User: Which surface does this nanobody cover on UPF0235 protein KGA66_21105, from Actinomycetes?

Target: MTPPRPHGLPSGHHEQRREDRSSPDMRVAIRVKPGASRTKVGGSYGAGAALIVAVSERAVDGKATEAALKALADAIGVARRKVRLVSGVNSRDKLVEILDPPSGLAHRLETLRAG

Starting nanobody: QVQLQESGGGLVQAGGSLRLSCAASGRTISTYIMGWYRQAPGKEREFVATIFANGITDYADSVKGRFTISRDNAKNTVYLQMNSLKPEDTAVYYCAAVKRPPVYVNPSDLSRIDYWGQGTQVTVSS

Backbone model:
């Protein structure tokens, strides 16, 4: 008898949105690069392989952060309000939450990170 | 292959504190996403805390402000400081590791965990 996976993850039929892997707790690690010549979402940074979000705005008064969240939202095709900063307010290394992520978002993000 | 061994569990009075340790062997875990999960009898294993390689942390709402995850890369060890413990914190606590961090993390998706520890019992009495 093969041991089951740890109890606590629902399996089987989803009644609509229950247990959907695209749930509102998807977290994305990004690295913001302010002052770039153009806005670009793509590529990976560091050993943690964070998704690079380059923006032309300077790191002043939260402008680069807002631009990065907007650029990310645009790159993955979601409304800006669906992208929330979880941590990293004063850091180029940020954790971002994507609310109600569309299906296929995981693949889209991995494609962007690959470059 | 990584082996994770938790320690520091035990019986503690409500309002007390415990510090759990998770020692990793086999490979350096400095680039891994590390986390703590817990499972009470008859309940689903649930997310408690995570720490990314860059030091960013995230917590379940039920433990935020009371629990702190940290890592010591020199000792290849992750910790969970648990303060203001409540009877509902009673569970087996598991250390978890994701060795190739994805661009995203869903704490509810346990299938993404590459390595699990063996668990340590925490019992909080009233």
């Amino acid at each position: 008898m093969t041991p089951p996976r740890p109890h606590g993850l629902p399996s089987g039929h989803h009644e609509q949105r229950r247990e959907d892997r695209s749930s509102p707790d998807m977290r994305v690690a990004i690295r913001v690069k302010p002052g770039a010549s153009r806005t670009k979402v793509g590529g990976s940074y560091g050993a943690g392989a964070a998704l690079i979000v380059a923006v032309s705005e300077r790191a002043v008064d939260g402008k680069a952060t807002e631009a990065a969240l907007k650029a990310l939202a645009d790159a993955i095709g979601v409304a800006r309000r669906k992208v929330r900063l979880v941590s990293g307010v004063n850091s180029r290394d940020k954790l971002v939450e994507i609310l109600d992520p569309p299906s296929g978002l995981a693949h889209r993000l991995e494609t962007l990170r690959a470059g | 292959q990584v082996q994770l061994q938790e320690s520091g569990g035990g019986l503690v009075q409500a309002g007390g504190s415990l510090r759990l340790s998770c020692a990793a062997s086999g490979r350096t875990i400095s680039t891994y996403i590390m986390g703590w999960y817990r499972q009470a009898p008859g309940k689903e294993r649930e997310f408690v805390a995570t720490i990314f390689a860059n030091g960013i942390t995230d917590y379940a709402d039920s433990v935020k402000g009371r629990f702190t995850i940290s890592r010591d890369n020199a000792k290849n060890t992750v910790y969970l400081q648990m303060n203001s413990l409540k009877p509902e914190d009673t569970a087996v606590y598991y250390c978890a590791a994701v060795k190739r961090p994805p661009v995203y993390v869903n704490p509810s998706d346990l299938s993404r965990i590459d390595y699990w520890g063996q668990g340590t019992q925490v019992t909080v009495s009233s």

Reply: It covers several strands and the neighboring loops and helix. With each chain numbered sequentially, not by antibody convention, the binder's CDR2 loop meets target R27 and D93 to L95. CDR3 runs along target D25 to R27 and reaches the helix from A106 to R113. All structures and binding outcomes here are computed, and only experiments could confirm them.

User: Call the best design so far the template. What does the substitution N54H do to it?

Reply: Predicted binding is essentially unchanged, so the template stays. In CDR2, histidine rests against target D93, which asparagine only grazes, but the closer contact brings no evident benefit.

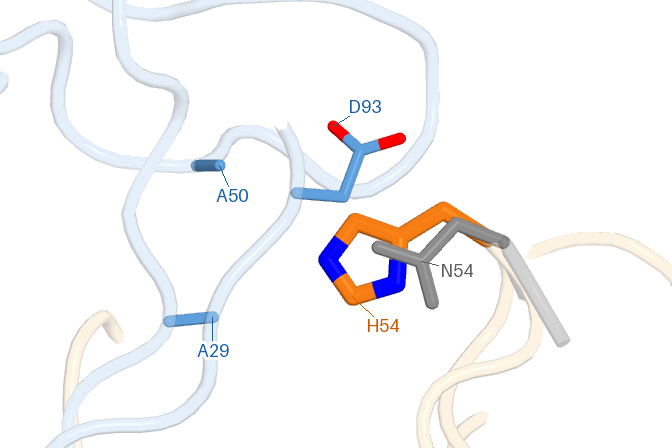
N54H near target A29, A50 and D93, with the old side chain gray, the new one orange and target residues blue. Dashes in these pictures mark polar contacts in a single prediction; some don't hold up in repeat predictions, and the text doesn't count them.

User: What about V103K with V105W?

Reply: The pair ranks lower and is dropped. In CDR3, V103 contacts target L109, E110 and R113, while V105 forms a backbone hydrogen bond with target R27. Lysine may suit the partly nonpolar site poorly, but the variant has no reliable pose, and either substitution could be responsible.

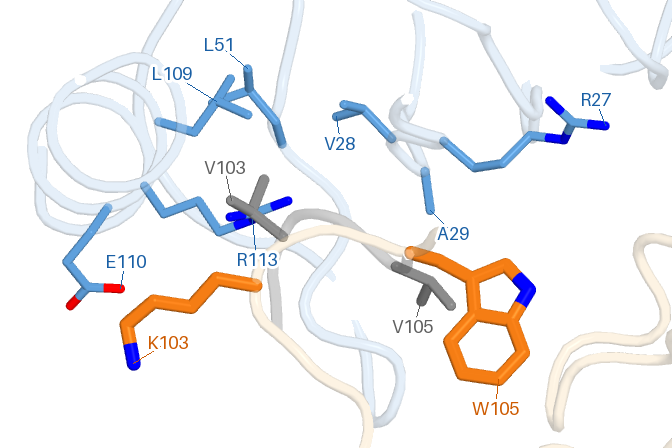
V103K and V105W with target R27, L109, E110 and R113.

User: And F52V with P107N?

Reply: Predicted binding is reduced, so neither is kept. F52 in CDR2 lies against target L95, whereas P107 in CDR3 has no consistent partner. Valine may be too short to replace the ring, though the variant's placement is uncertain and losing proline could also matter.

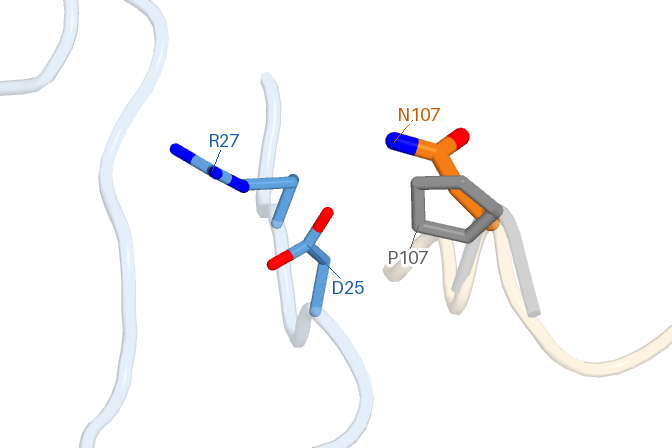
P107N beside target D25 and R27.

User: How does P102A with N106S fare?

Reply: It ranks higher and becomes the template. In CDR3, position 102 trades faint contacts with target E110 and R113 for one with G48. N106 rests on target D25, while serine only brushes D25 and M26. The pose shifts, and binder V103 loses its hydrogen bond and packing with target E110. These contacts do not explain the gain.

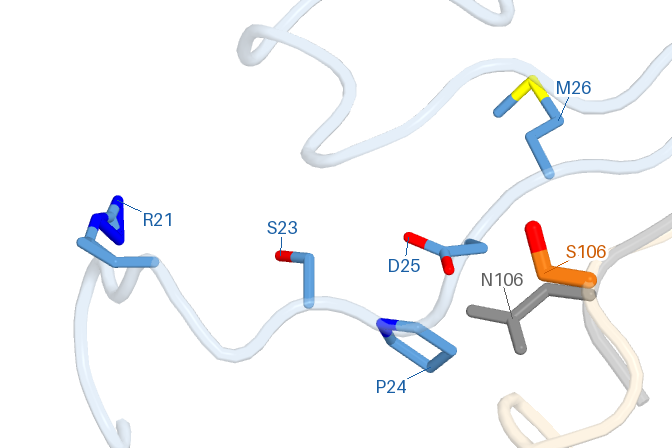
N106S near target P24, D25 and M26.

User: What happens with D58Q and L110T?

Reply: This variant is predicted to bind far more weakly and is set aside. D58 in CDR2 forms a salt bridge with target R27 and touches L95, while L110 in CDR3 has no steady partner. Neutral glutamine cannot keep the charge pair, a plausible cause, though no dependable pose emerges.

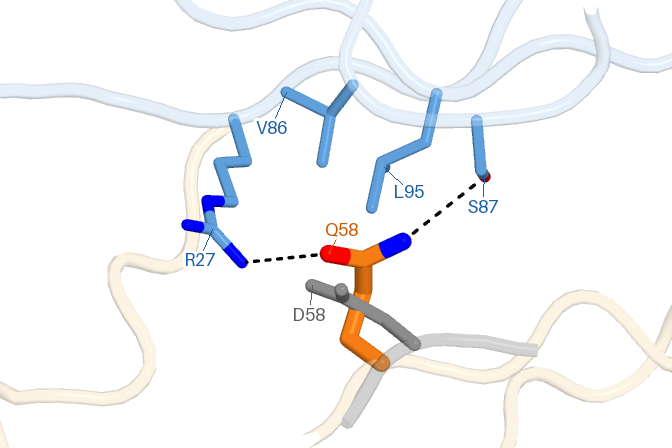
D58Q with target R27, V86, S87 and L95.

User: And P101Y with V105R?

Reply: The calculation strongly disfavors them, so the template stands. P101 in CDR3 skims target A49, E110 and R113, and V105 pairs with the backbone of target R27. The new contacts are unresolved, but removing proline might loosen the loop, and arginine might repel target R27.

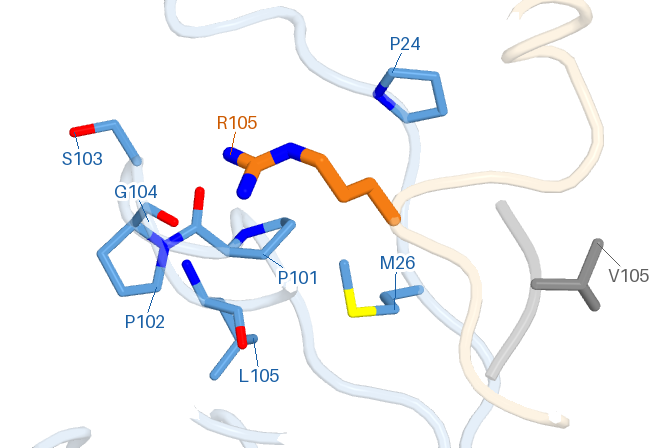
V105R overlaid on the earlier pose, near target P24, M26 and P101 to L105.

User: What about T31E with I56R?

Reply: This step ranks far lower and is discarded. T31 in CDR1 touches target A47, and I56 in CDR2 lies across target D93, K94 and L95. Both substitutions bring charge into close contacts, and arginine near target K94 may be costly, but the variant cannot be placed reliably.

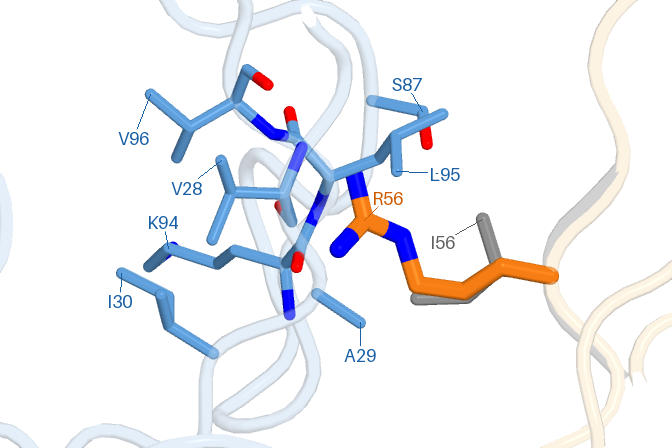
I56R overlaid on the earlier pose, near target S87, K94 and L95.

User: What does V105G do alone?

Reply: Predicted binding is greatly reduced, so valine stays. Its hydrogen bond to target R27 uses backbone atoms that glycine also has, yet no convincing pose results. The side chain probably helps hold an extended backbone, which flexible glycine would do poorly.

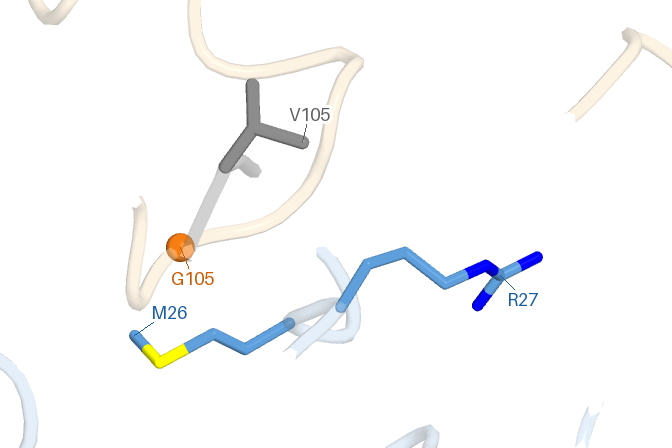
V105G overlaid on the earlier pose, beside target M26 and R27.

User: And S106H with P107K?

Reply: The pair is disfavored and not carried forward. Histidine meets target M26 more fully than serine does, and binder V103 gains contact with target V28. However, P107 in this template leans on target R27, and lysine puts a positive charge beside that arginine. Repulsion may outweigh the added packing.

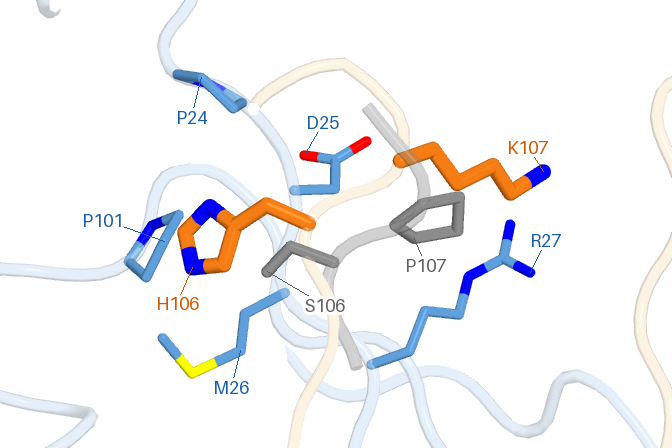
S106H and P107K with target D25, M26 and R27.

User: How about Y104N with R112Y?

Reply: They rank far lower, leaving the template as it is. In CDR3, Y104 nestles among target M26, V28, A106 and L109, while R112 only grazes target E110. The variant's pose is uncertain, but swapping a ring for a small polar group in that hydrophobic patch is the likelier cause.

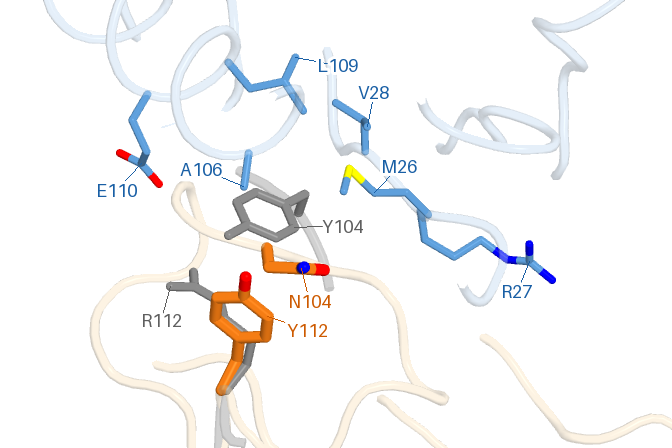
Y104N and R112Y overlaid on the earlier pose, with target M26, V28, A106, L109 and E110.

User: What comes of D58I with V103W?

Reply: Predicted binding is sharply reduced, and both are dropped. In the template, V103 pairs with the backbone of target A29 and fits against A50, L51 and R113. Tryptophan may overfill that space, while isoleucine forfeits the salt bridge to target R27. There is no trustworthy pose to show which matters more.

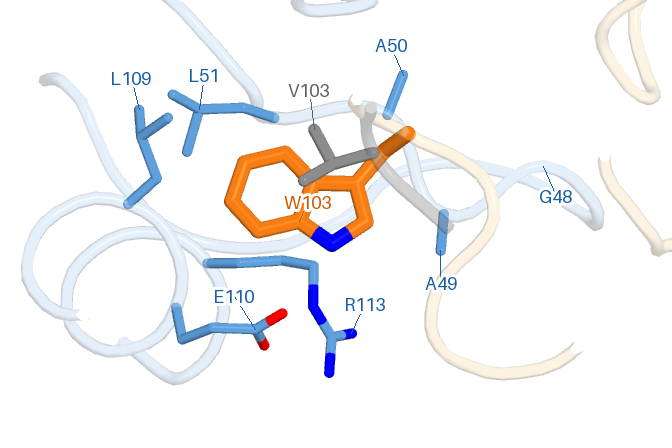
V103W among target A50, L51, L109 and R113.

User: And F52W with V105F?

Reply: This variant is predicted to bind far more tightly and becomes the template. Tryptophan keeps phenylalanine's contacts with target A29 and L95 and also reaches R27, plausibly through its broader ring. F105 preserves the backbone bond to target R27. Elsewhere, the backbone of binder T57 gains a hydrogen bond to target S87, and binder Y104 loses contact with target V28. Neither substitution can be credited alone.

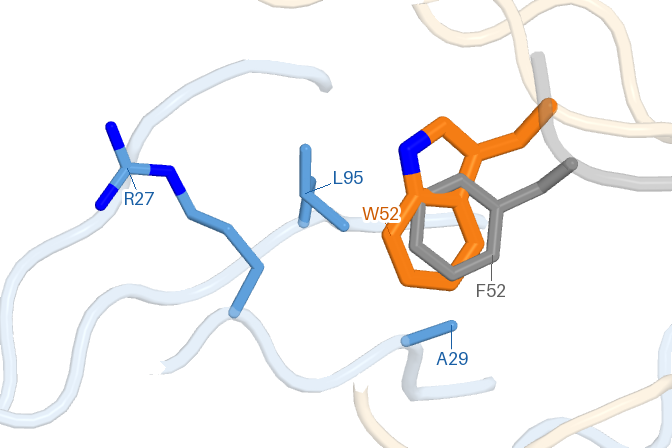
F52W beside target R27, A29 and L95.

User: What does N54L do?

Reply: Predicted binding is improved, and leucine joins the template. Where asparagine just brushes target D93, leucine settles against Y45, A49 and D93. Binder V103 also gains contact with target A50 and loses L109. Since histidine made no difference in an earlier template, reaching the nonpolar surface beyond target D93 may be what counts.

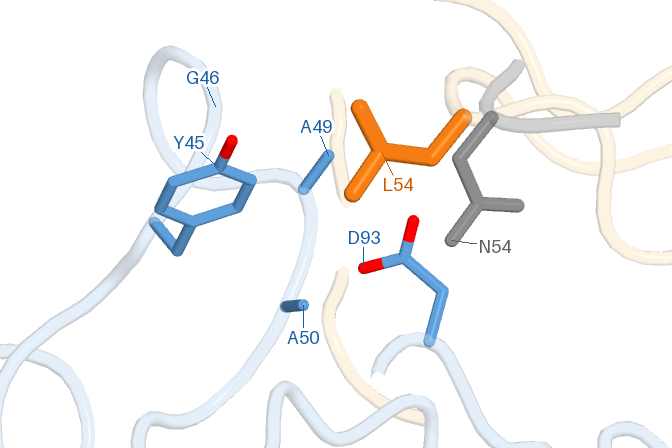
N54L with target Y45, A49 and D93.

User: What about P101Q with L110E?

Reply: The step ranks about the same, so neither is adopted. Proline's contact with target G48 gives way to glancing ones with A47, G48 and R113, and position 110 loses a faint touch on target P6. Both positions appear to tolerate these polar replacements.

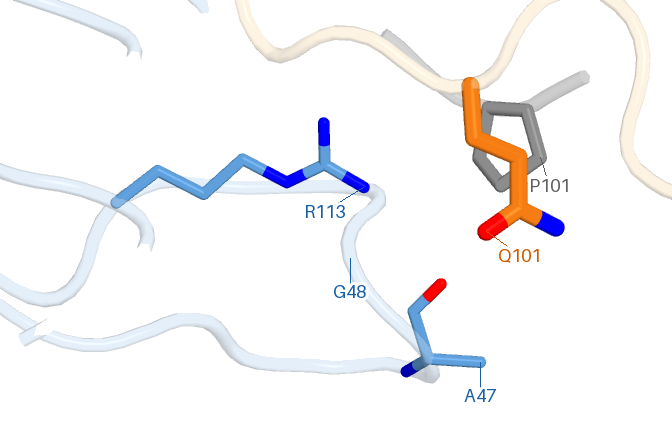
P101Q near target A47, G48 and R113, with the old binder overlaid on the new pose.

User: And D58F with S106D?

Reply: The calculation strongly disfavors this pair, and the template is retained. Phenylalanine cannot form the salt bridge to target R27. S106 lightly touches target P24, D25 and M26, so aspartate there might repel D25. Without a reliable pose, both explanations remain tentative.

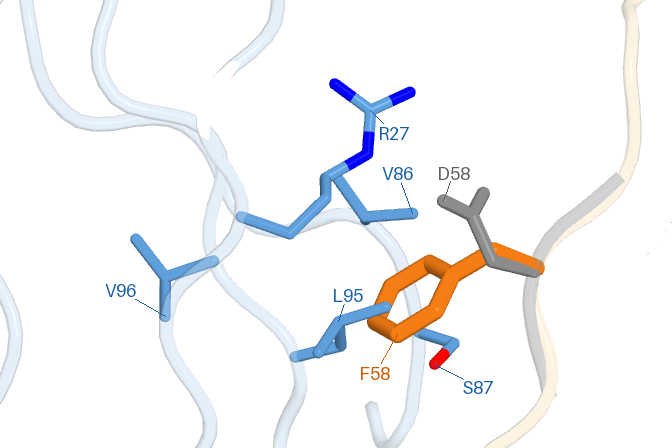
D58F overlaid on the earlier pose, near target R27, V86 and L95.

User: How does I56N with V103I fare?

Reply: It ranks higher and becomes the template. Asparagine keeps contact with target K94 and L95 while adding hydrogen bonds to S87 and the backbone of D93. I103 retains valine's contacts and extends to target L109, and binder D58 now touches target V86. Either the polar bonds or the fuller packing could explain the gain.

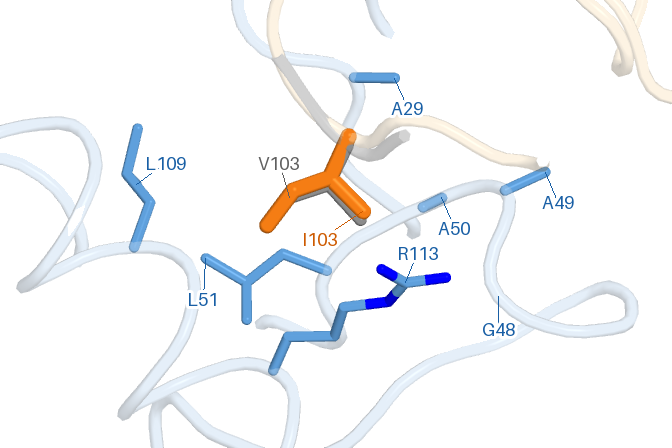
V103I among target A29, A50, L51, L109 and R113.

User: Which design ranks highest overall?

Reply: The current template, carrying F52W, N54L, I56N, P102A, V103I, V105F and N106S. It is predicted to bind far more tightly than the start, with a confidently modelled interface.

Its sequence: QVQLQESGGGLVQAGGSLRLSCAASGRTISTYIMGWYRQAPGKEREFVATIWALGNTDYADSVKGRFTISRDNAKNTVYLQMNSLKPEDTAVYYCAAVKRPAIYFSPSDLSRIDYWGQGTQVTVSS

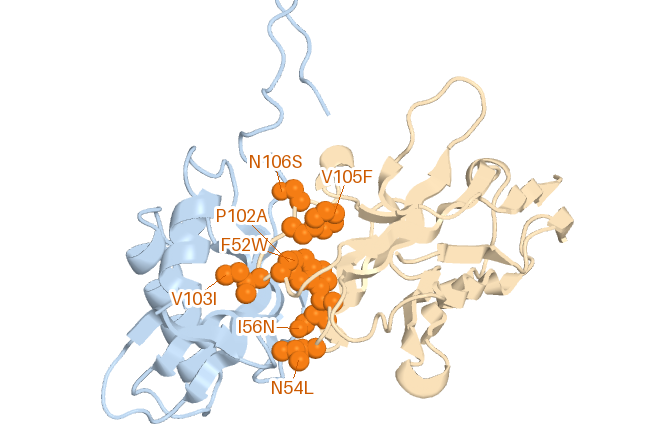
The final complex, with the target pale blue, the binder pale orange and side chains that differ from the start as orange spheres.

User: What does this target want from a binder?

Reply: In CDR2, the predictions favor a broad aromatic at 52 over target R27, A29 and L95, leucine at 54 against target Y45 and A49, a hydrogen-bonding amide at 56, and aspartate at 58 opposite target R27. In CDR3, they favor backbone pairing with target R27 and A29, supported by a medium branched side chain at 103, an aromatic at 104 and a hydrophobic residue at 105. Binder S106, P107 and S108 follow along target D25.

They disfavor glycine at 105, along with variants that remove the charge at 58, shrink the rings at 52 or 104, put lysine or tryptophan at 103, or add positive charge at 56, 105 or 107. Of these preferences, only leucine at 54 and avoiding glycine at 105 rest on single substitutions; the rest are inferred from paired changes and modelled contacts.